# Mutating a nanobody against 7,8-dihydroneopterin aldolase

Target, 7,8-dihydroneopterin aldolase from Cyanophyceae: MDILHVKGIRGYGYTGYFDAEQSLGQWFEVDLTFWLDLSVAGKSDDLDDTLDYGQAATITQEIIKTSKFKMVERLADAIATAMLDLDPVDKVKVCLTKCQPPIPEFEGEIQLEIVRSRS

Starting binder, a 120-residue nanobody: EVQLVESGGGLVQPGGSLRLSCTTSTSISSFSFVGWYRQAPGKQRELVASIDFRGRIVYADSMKGRFTISRDNARNTVFLEMNNLTTEDTAVYYCNAALALGVSIPAEYWGQGTQVTVSS

The two are predicted to dock like this:
């Protein structure tokens, strides 16, 4: 199984538990990791034989921008579900970062990492 | 236990003004958000205004330009200045403080509410 990364997908989103959090919004960053077979595209030199990673990034960015969930777990799951709908994705890891969490005196990030597979 | 105590509600004529106060038992700078909600009879509770620990302010669109939120960190007090009041502003106003402890562990605290009645 080969691995393809799509890193640094940033979007200003409105997912958050509190009403004011949802109104103000915040930056999210997503890294995607795909497990797939890249050998066919490596031999054929054909765009149709690989993942459309531009589409993966665009769909992810749109989900960040338009979703208004309470929980970041739900946002990450929505992204993973959308990625598993793409051919030829069988397994994806979603790494979702809350870049400036609303935690007083905390200057770090909050990061959630989930792995999902086609059932 | 975190306690929030509202004051300043009452009866006012249309076009009038009121200032609500909320005093917290804990430093207001330790909360992610502190602010005001209101609930009119038969309506859902709605956000009026909130201020985050960084000083960013949110107003509901219908209150923009008429209401001003502010805080006094030394006195652990948040204020709502309400101007040009109409009968549609009649509601119970609640102080709210929210603390985000991460992505999945929220805490919210509510005052008991203060009635604002706008009538001629």
């Amino acid at each position: 199984m080969d691995i393809l990364h799509v890193k640094g997908i940033r979007g200003y989103g409105y997912t958050g538990y509190f009403d004011a959090e949802q109104s103000l919004g915040q930056w999210f960053e997503v890294d995607l990791t795909f497990w797939l077979d890249l050998s066919v595209a490596g031999k054929s030199d054909d765009l149709d034989d690989t993942l459309d990673y531009g589409q993966a990034a665009t769909i992810t960015q749109e989900i960040i921008k338009t979703s208004k969930f309470k929980m970041v777990e739900r946002l990450a799951d929505a992204i993973a579900t959308a990625m598993l709908d793409l051919d030829p994705v069988d397994k994806v890891k979603v790494c979702l970062t809350k870049c400036q969490p609303p935690i007083p005196e905390f200057e770090g990030e909050i990061q959630l990492e989930i792995v999902r597979s086609r059932s | 236990e975190v306690q929030l105590v509202e004051s300043g509600g009452g009866l006012v004529q249309p076009g009038g003004s009121l200032r609500l106060s909320c005093t917290t038992s804990t430093s207001i700078s330790s909360f992610s958000f502190v602010g005001w909600y209101r609930q009119a009879p038969g309506k859902q509770r709605e956000l009026v205004a909130s201020i985050d620990f960084r000083g960013r302010i949110v107003y509901a669109d219908s209150m923009k330009g008429r209401f001003t939120i502010s805080r006094d960190n030394a006195r652990n007090t948040v204020f709502l200045e309400m101007n040009n009041l109409t009968t549609e502003d009649t509601a119970v106003y609640y102080c709210n403080a929210a603390l985000a402890l991460g992505v999945s562990i929220p805490a919210e605290y509510w005052g008991q509410g203060t009635q604002v009645t706008v009538s001629s």

The site centers on two stretches of the target. One runs from Tyr17 and Phe18 through a short helix to Leu24; the other is a proline-rich loop from Gln100 to Phe106. Tyr12, Met71, Glu73 and Ile110 lie nearby. Numbering is sequential along each chain, not by an antibody scheme.

All structures and binding outcomes here come from calculation, not experiment. Each trial mutates the incumbent, the best binder so far, and is compared with it.

## Trial 1: S32E+R54D

S32E+R54D brings a large predicted loss. The binder's Ser32, in CDR1, hydrogen-bonds to the backbone of target Pro102, while Arg54, in CDR2, grazes the same loop. With both made acidic, the nanobody cannot be placed reliably, so the new contacts are unknown.

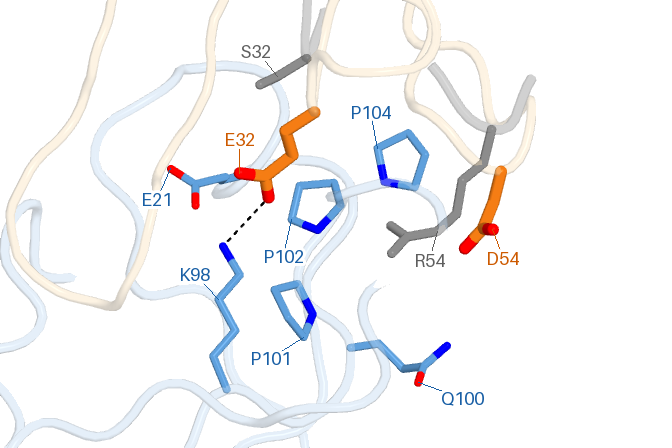
S32E+R54D near target Gln100, Pro101 and Pro102, with old side chains gray, new ones orange and target residues blue. Only one of the repeated predictions is pictured each time, with dashes for its possible hydrogen bonds; only those that persist from model to model count as bonds in the text.

## Trial 2: S29A+V103T+E108P

The calculation disfavors S29A+V103T+E108P. In CDR3, position 103 turns polar and trades target Ile110 for Glu73, and Pro108 keeps little of glutamate's contact with target Phe18. Either could cost nonpolar packing. Position 29 stays peripheral.

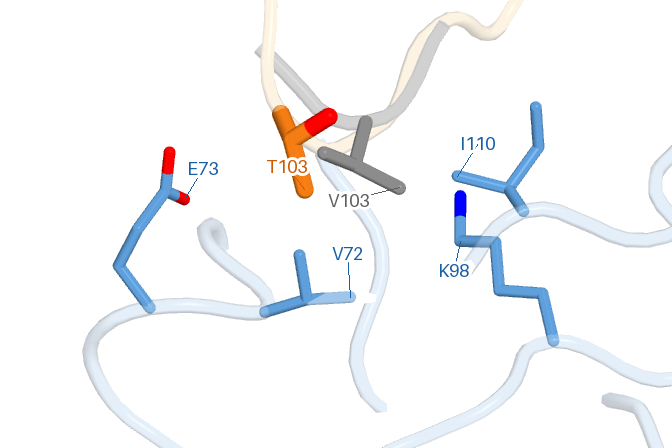
V103T with target Val72, Glu73 and Ile110.

## Trial 3: F33L+F53M+L101T

F33L+F53M+L101T gives a predicted loss. The binder's Phe33 spans target Phe18, Ala20, Glu21 and Pro102, and its Phe53 covers target Pro102 to Pro104; its Leu101 is marginal. Aromatic rings stack well on prolines, so removing them may be the cost, but no dependable pose emerges to show it.

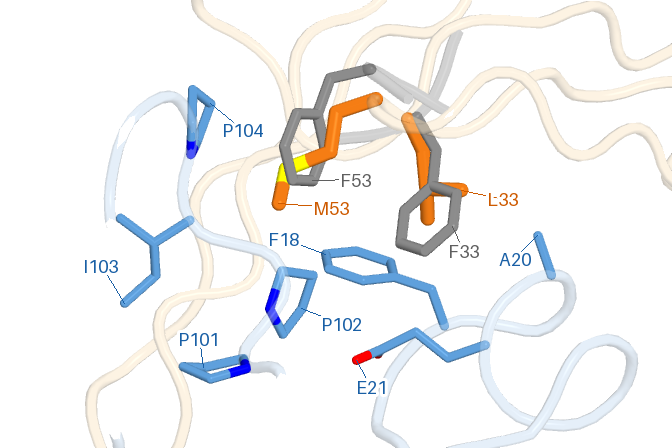
F33L+F53M with target Phe18, Ala20, Glu21 and Pro102 to Pro104.

## Trial 4: S32W

S32W is disfavored by the calculation, and the pose is again uncertain. This lone mutation suggests that a bulky indole cannot stand in for serine's small hydroxyl against target Pro102.

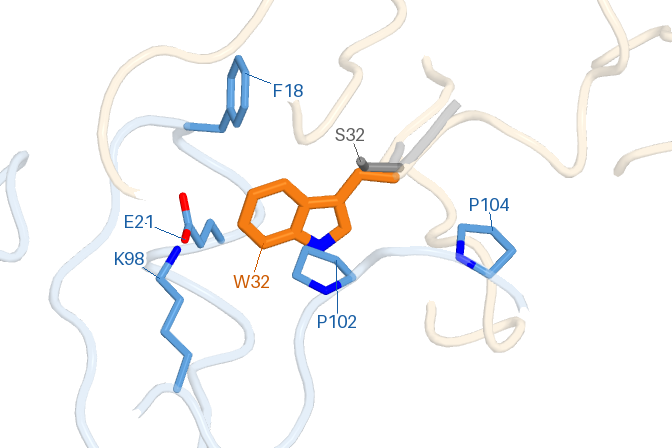
S32W with target Phe18, Pro102 and Pro104.

## Trial 5: S50M

S50M leaves the prediction essentially unchanged. In CDR2, methionine settles against target Ala20, which serine only brushes, and the binder's Val58 reaches it too. The extra contact earns nothing, so the starting design remains the incumbent.

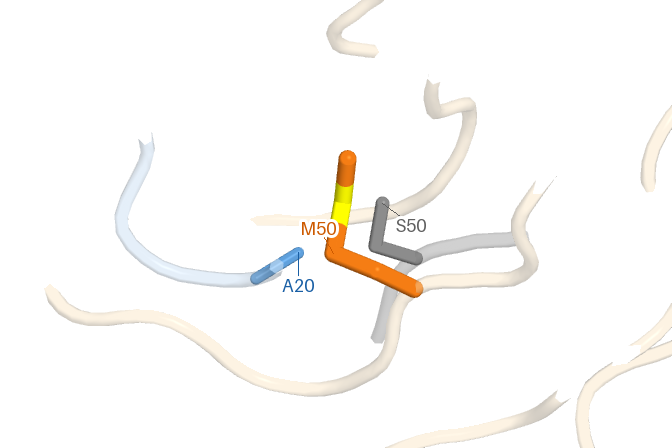
S50M beside target Ala20.

## Trial 6: F33L+S104L+P106E

With F33L+S104L+P106E, the predicted loss is large and no trustworthy pose results. The binder gives up Phe33 and puts a charge where its Pro106 rests on target Tyr17 and Phe18; its Ser104 has no steady contact to lose. F33L recurs from trial 3, making it suspect, though it is not isolated.

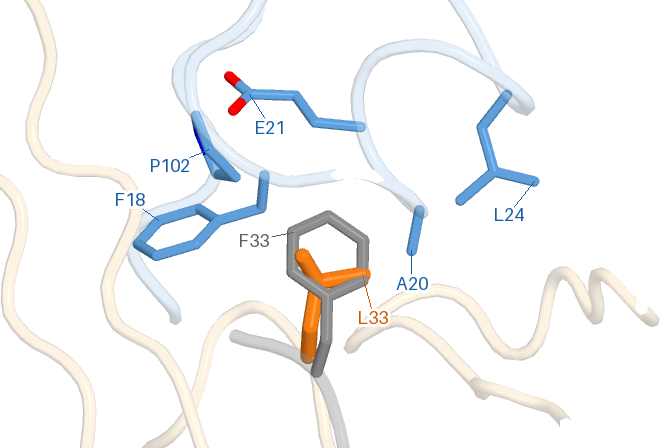
F33L among target Phe18, Ala20, Glu21, Leu24 and Pro102.

## Trial 7: E108F

The calculation is indifferent to E108F. The new CDR3 ring keeps target Phe18 and adds Tyr17. Elsewhere, the binder's Leu99 gains target Pro104 while its Val103 leaves target Val72. The shifts may offset each other, and Glu108 stays.

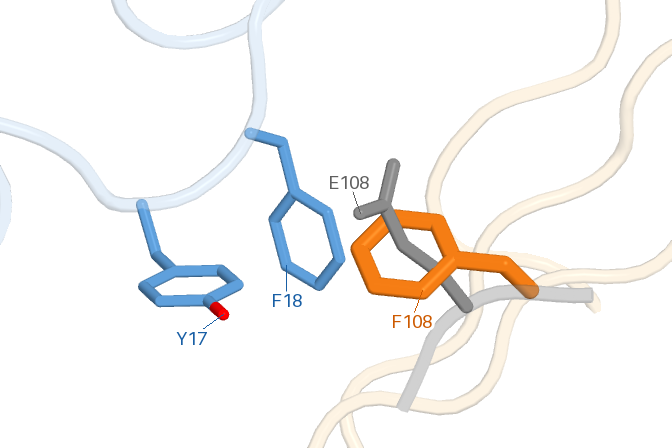
E108F with target Tyr17 and Phe18.

## Trial 8: A100Q

A100Q yields a predicted gain and becomes the incumbent. In CDR3, alanine touches target Phe18 and Pro102, whereas glutamine lies along Pro102 and Ile103. Its longer side chain plausibly fits the loop more fully, with no new hydrogen bond seen. The binder's Phe33 also picks up target Leu24.

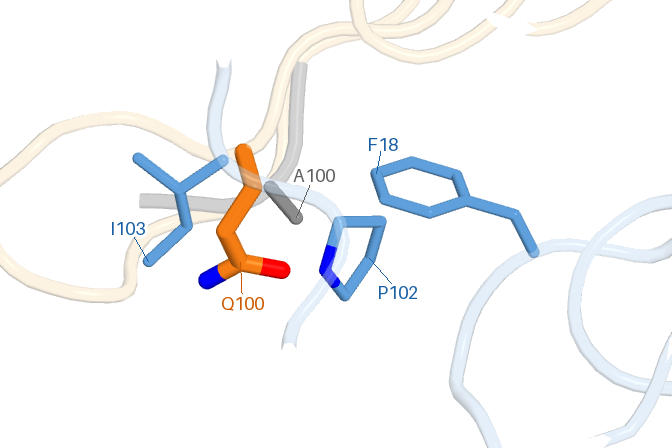
A100Q with target Phe18, Pro102 and Ile103.

## Trial 9: S32L+R54H

S32L+R54H is strongly disfavored. Leucine touches target Phe18 and Pro102 but cannot make serine's hydrogen bond. The incumbent's Arg54 bonds to the backbone of target Pro101, whereas histidine finds no steady partner. The binder's Phe33 also leaves target Pro102, suggesting a looser hold on the whole loop.

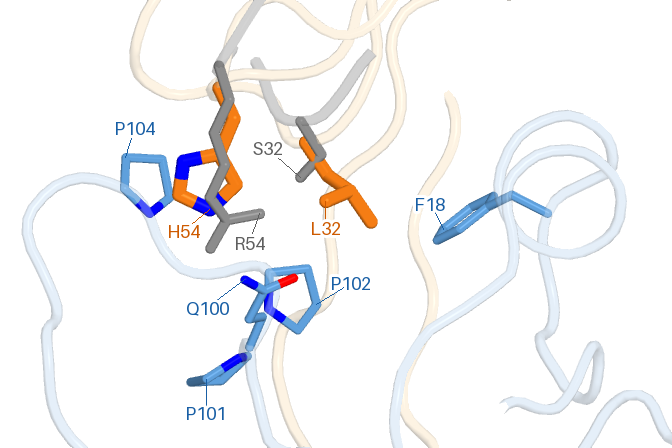
S32L+R54H with target Phe18 and Gln100 to Pro102.

## Trial 10: F53Y+I57Y+V58R

A large predicted loss follows F53Y+I57Y+V58R, all in CDR2. Tyr53 retains phenylalanine's contacts, and position 57 still only skims target Leu24. Arg58 gives up target Ala20 but hydrogen-bonds to the backbone of Ser23, and the binder's Arg56 bonds to target Tyr12. These contacts do not explain the loss.

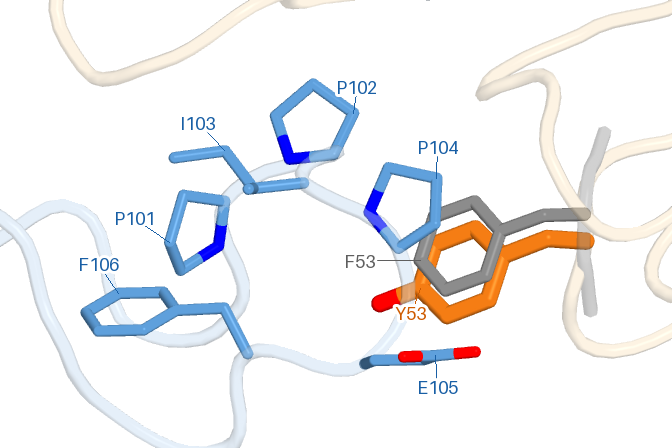
F53Y against target Pro102, Ile103 and Pro104.

## Trial 11: A98D+P106Y

The calculation favors A98D+P106Y, and both CDR3 mutations are carried forward. Position 98 still meets target Phe18, and position 106 still meets Tyr17 and Phe18. Tyrosine offers that aromatic pair a broader face than proline does, a possible source of the gain. The binder's framework Tyr37 loses its hydrogen bond to target Asp19, so that bond appears dispensable.

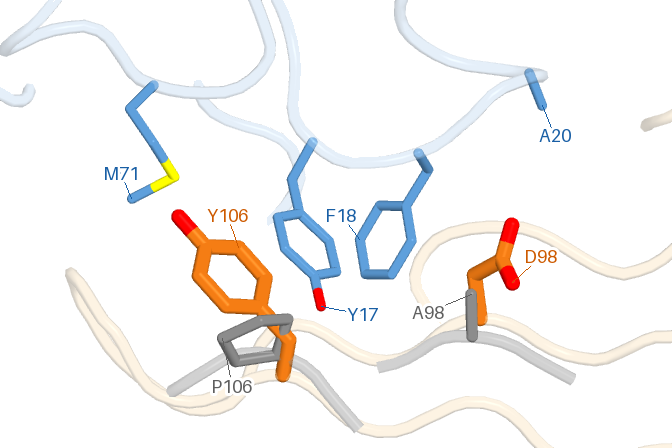
A98D+P106Y with target Tyr17 and Phe18.

## Trial 12: S30F+D98T

S30F+D98T produces a large predicted loss. In CDR1, Phe30 hardly reaches target Pro104, like the serine before it, and Thr98 keeps target Phe18. Hydrogen bonds form to target Asp19 and Glu73, but the binder's Phe33 slips off target Pro102, which may matter more. Neither mutation can be singled out.

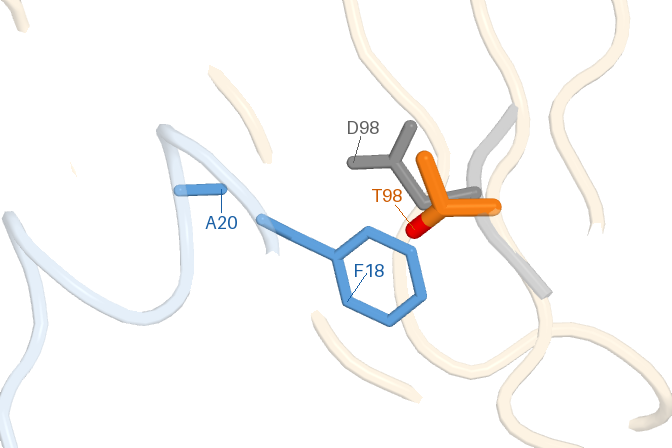
D98T with target Phe18 and Ala20.

## Trial 13: F31L+L99R+S104Y

F31L+L99R+S104Y is favored, making this the new incumbent. In CDR3, Ser104 barely reaches target Glu73, but tyrosine hydrogen-bonds to it and packs against both it and Met71. A ring tipped with a hydroxyl suits this partly nonpolar, partly acidic patch. Binder position 31 stays marginal and position 99 gives up target Pro104, so Tyr104 is the likeliest contributor, though all three change together.

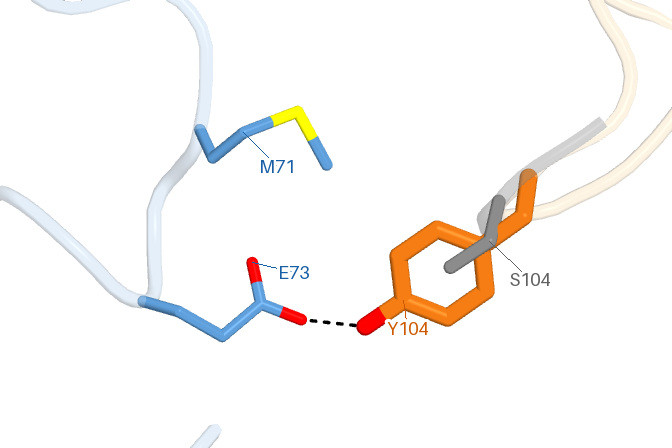
S104Y with target Met71 and Glu73.

## Trial 14: R56K

R56K makes no appreciable predicted difference, so Arg56 is kept in CDR2. Lysine preserves the packing on target Leu24 and adds a hydrogen bond to target Gln100, while the binder's own Gln100 leaves target Pro102. Either long, basic side chain seems to serve.

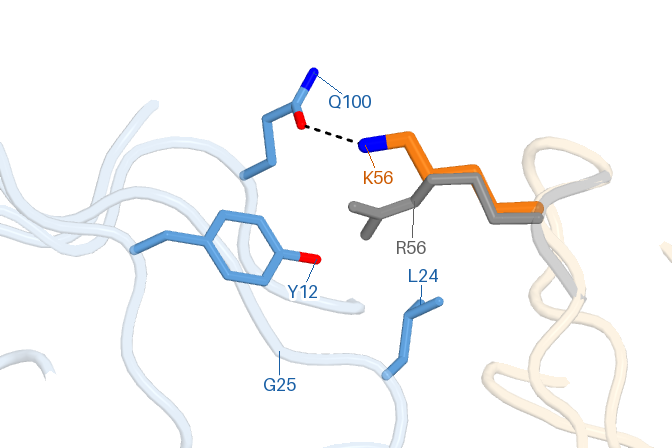
R56K with target Leu24 and Gln100.

## Trial 15: S32E

S32E, this time alone, causes a large predicted loss. Glutamate touches target Phe18, Pro102 and Pro104 but loses the backbone hydrogen bond, as expected of a carboxylate with no hydrogen to donate. The binder's Phe33 and Gln100 both leave target Phe18, and the latter also leaves Pro102, suggesting that the larger side chain displaces its neighbors.

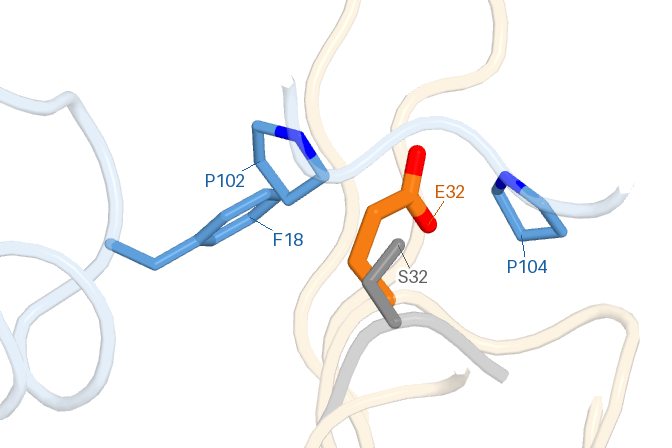
S32E with target Phe18, Pro102 and Pro104.

## Trial 16: D98A+Y106F

D98A+Y106F is neutral in the calculation, and the incumbent stands. Both positions keep their contacts around target Tyr17 and Phe18. Since the aspartate and the tyrosine hydroxyl can go together at no evident cost, the ring at binder position 106 probably accounts for the gain in trial 11.

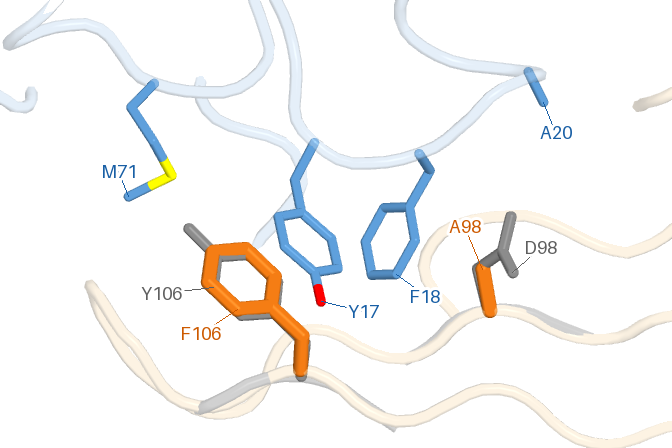
D98A+Y106F with target Tyr17 and Phe18.

## Trial 17: S32V+V58I+Y104N

The calculation weighs heavily against S32V+V58I+Y104N. Val32 lacks serine's hydrogen bond, and the binder's Phe33 and Gln100 both come off target Pro102. Ile58 loses target Leu24, while Asn104 keeps the bond to target Glu73 but not the packing there or on Met71. Any of these could contribute.

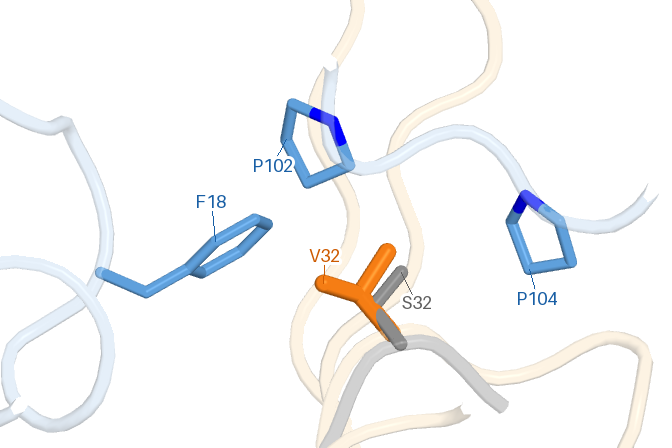
S32V with target Phe18, Pro102 and Pro104.

## The final design

The best design is the one from trial 13, carrying F31L+A98D+L99R+A100Q+S104Y+Y106 in place of Pro106. It is strongly favored over the start, and its interface is modelled with confidence.

Final sequence: EVQLVESGGGLVQPGGSLRLSCTTSTSISSLSFVGWYRQAPGKQRELVASIDFRGRIVYADSMKGRFTISRDNARNTVFLEMNNLTTEDTAVYYCNADRQLGVYIYAEYWGQGTQVTVSS

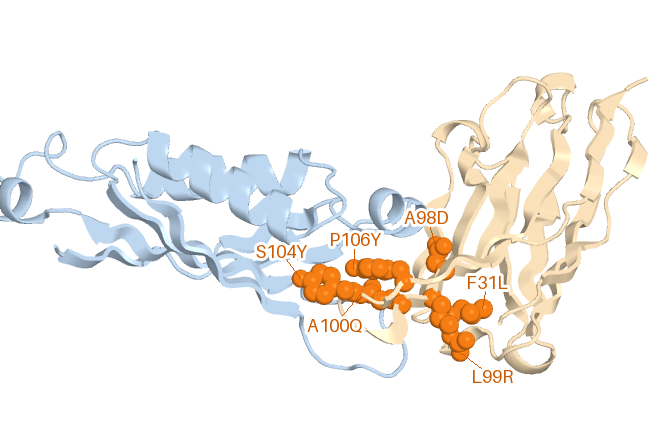
The whole final complex, target pale blue and binder pale orange, with side chains that differ from the start as orange spheres.

## What this target wants from a binder

The predictions favor a close fit around the target's Pro102 loop. Keep the binder's Ser32, a small hydrogen-bond donor: every trial replacing it loses, including tryptophan and glutamate alone. Glutamine is preferred to alanine at binder position 100. Phe33 and Phe53 supply broad nonpolar faces and are best retained, although neither is tested alone.

Against target Tyr17 and Phe18, the predictions favor an aromatic ring at binder position 106, either tyrosine or phenylalanine, with alanine or aspartate at 98. Against target Met71 and Glu73, they point to tyrosine at 104, which both packs and hydrogen-bonds. Target Leu24 is covered by the binder's Val58 and by arginine or lysine at 56.

Avoid bulk or negative charge at binder position 32, and be wary of changes that pull Phe33 off target Pro102. Extra contacts alone are a poor guide: Met50 and Phe108 bring no predicted gain, and new hydrogen bonds appear even in strongly disfavored designs.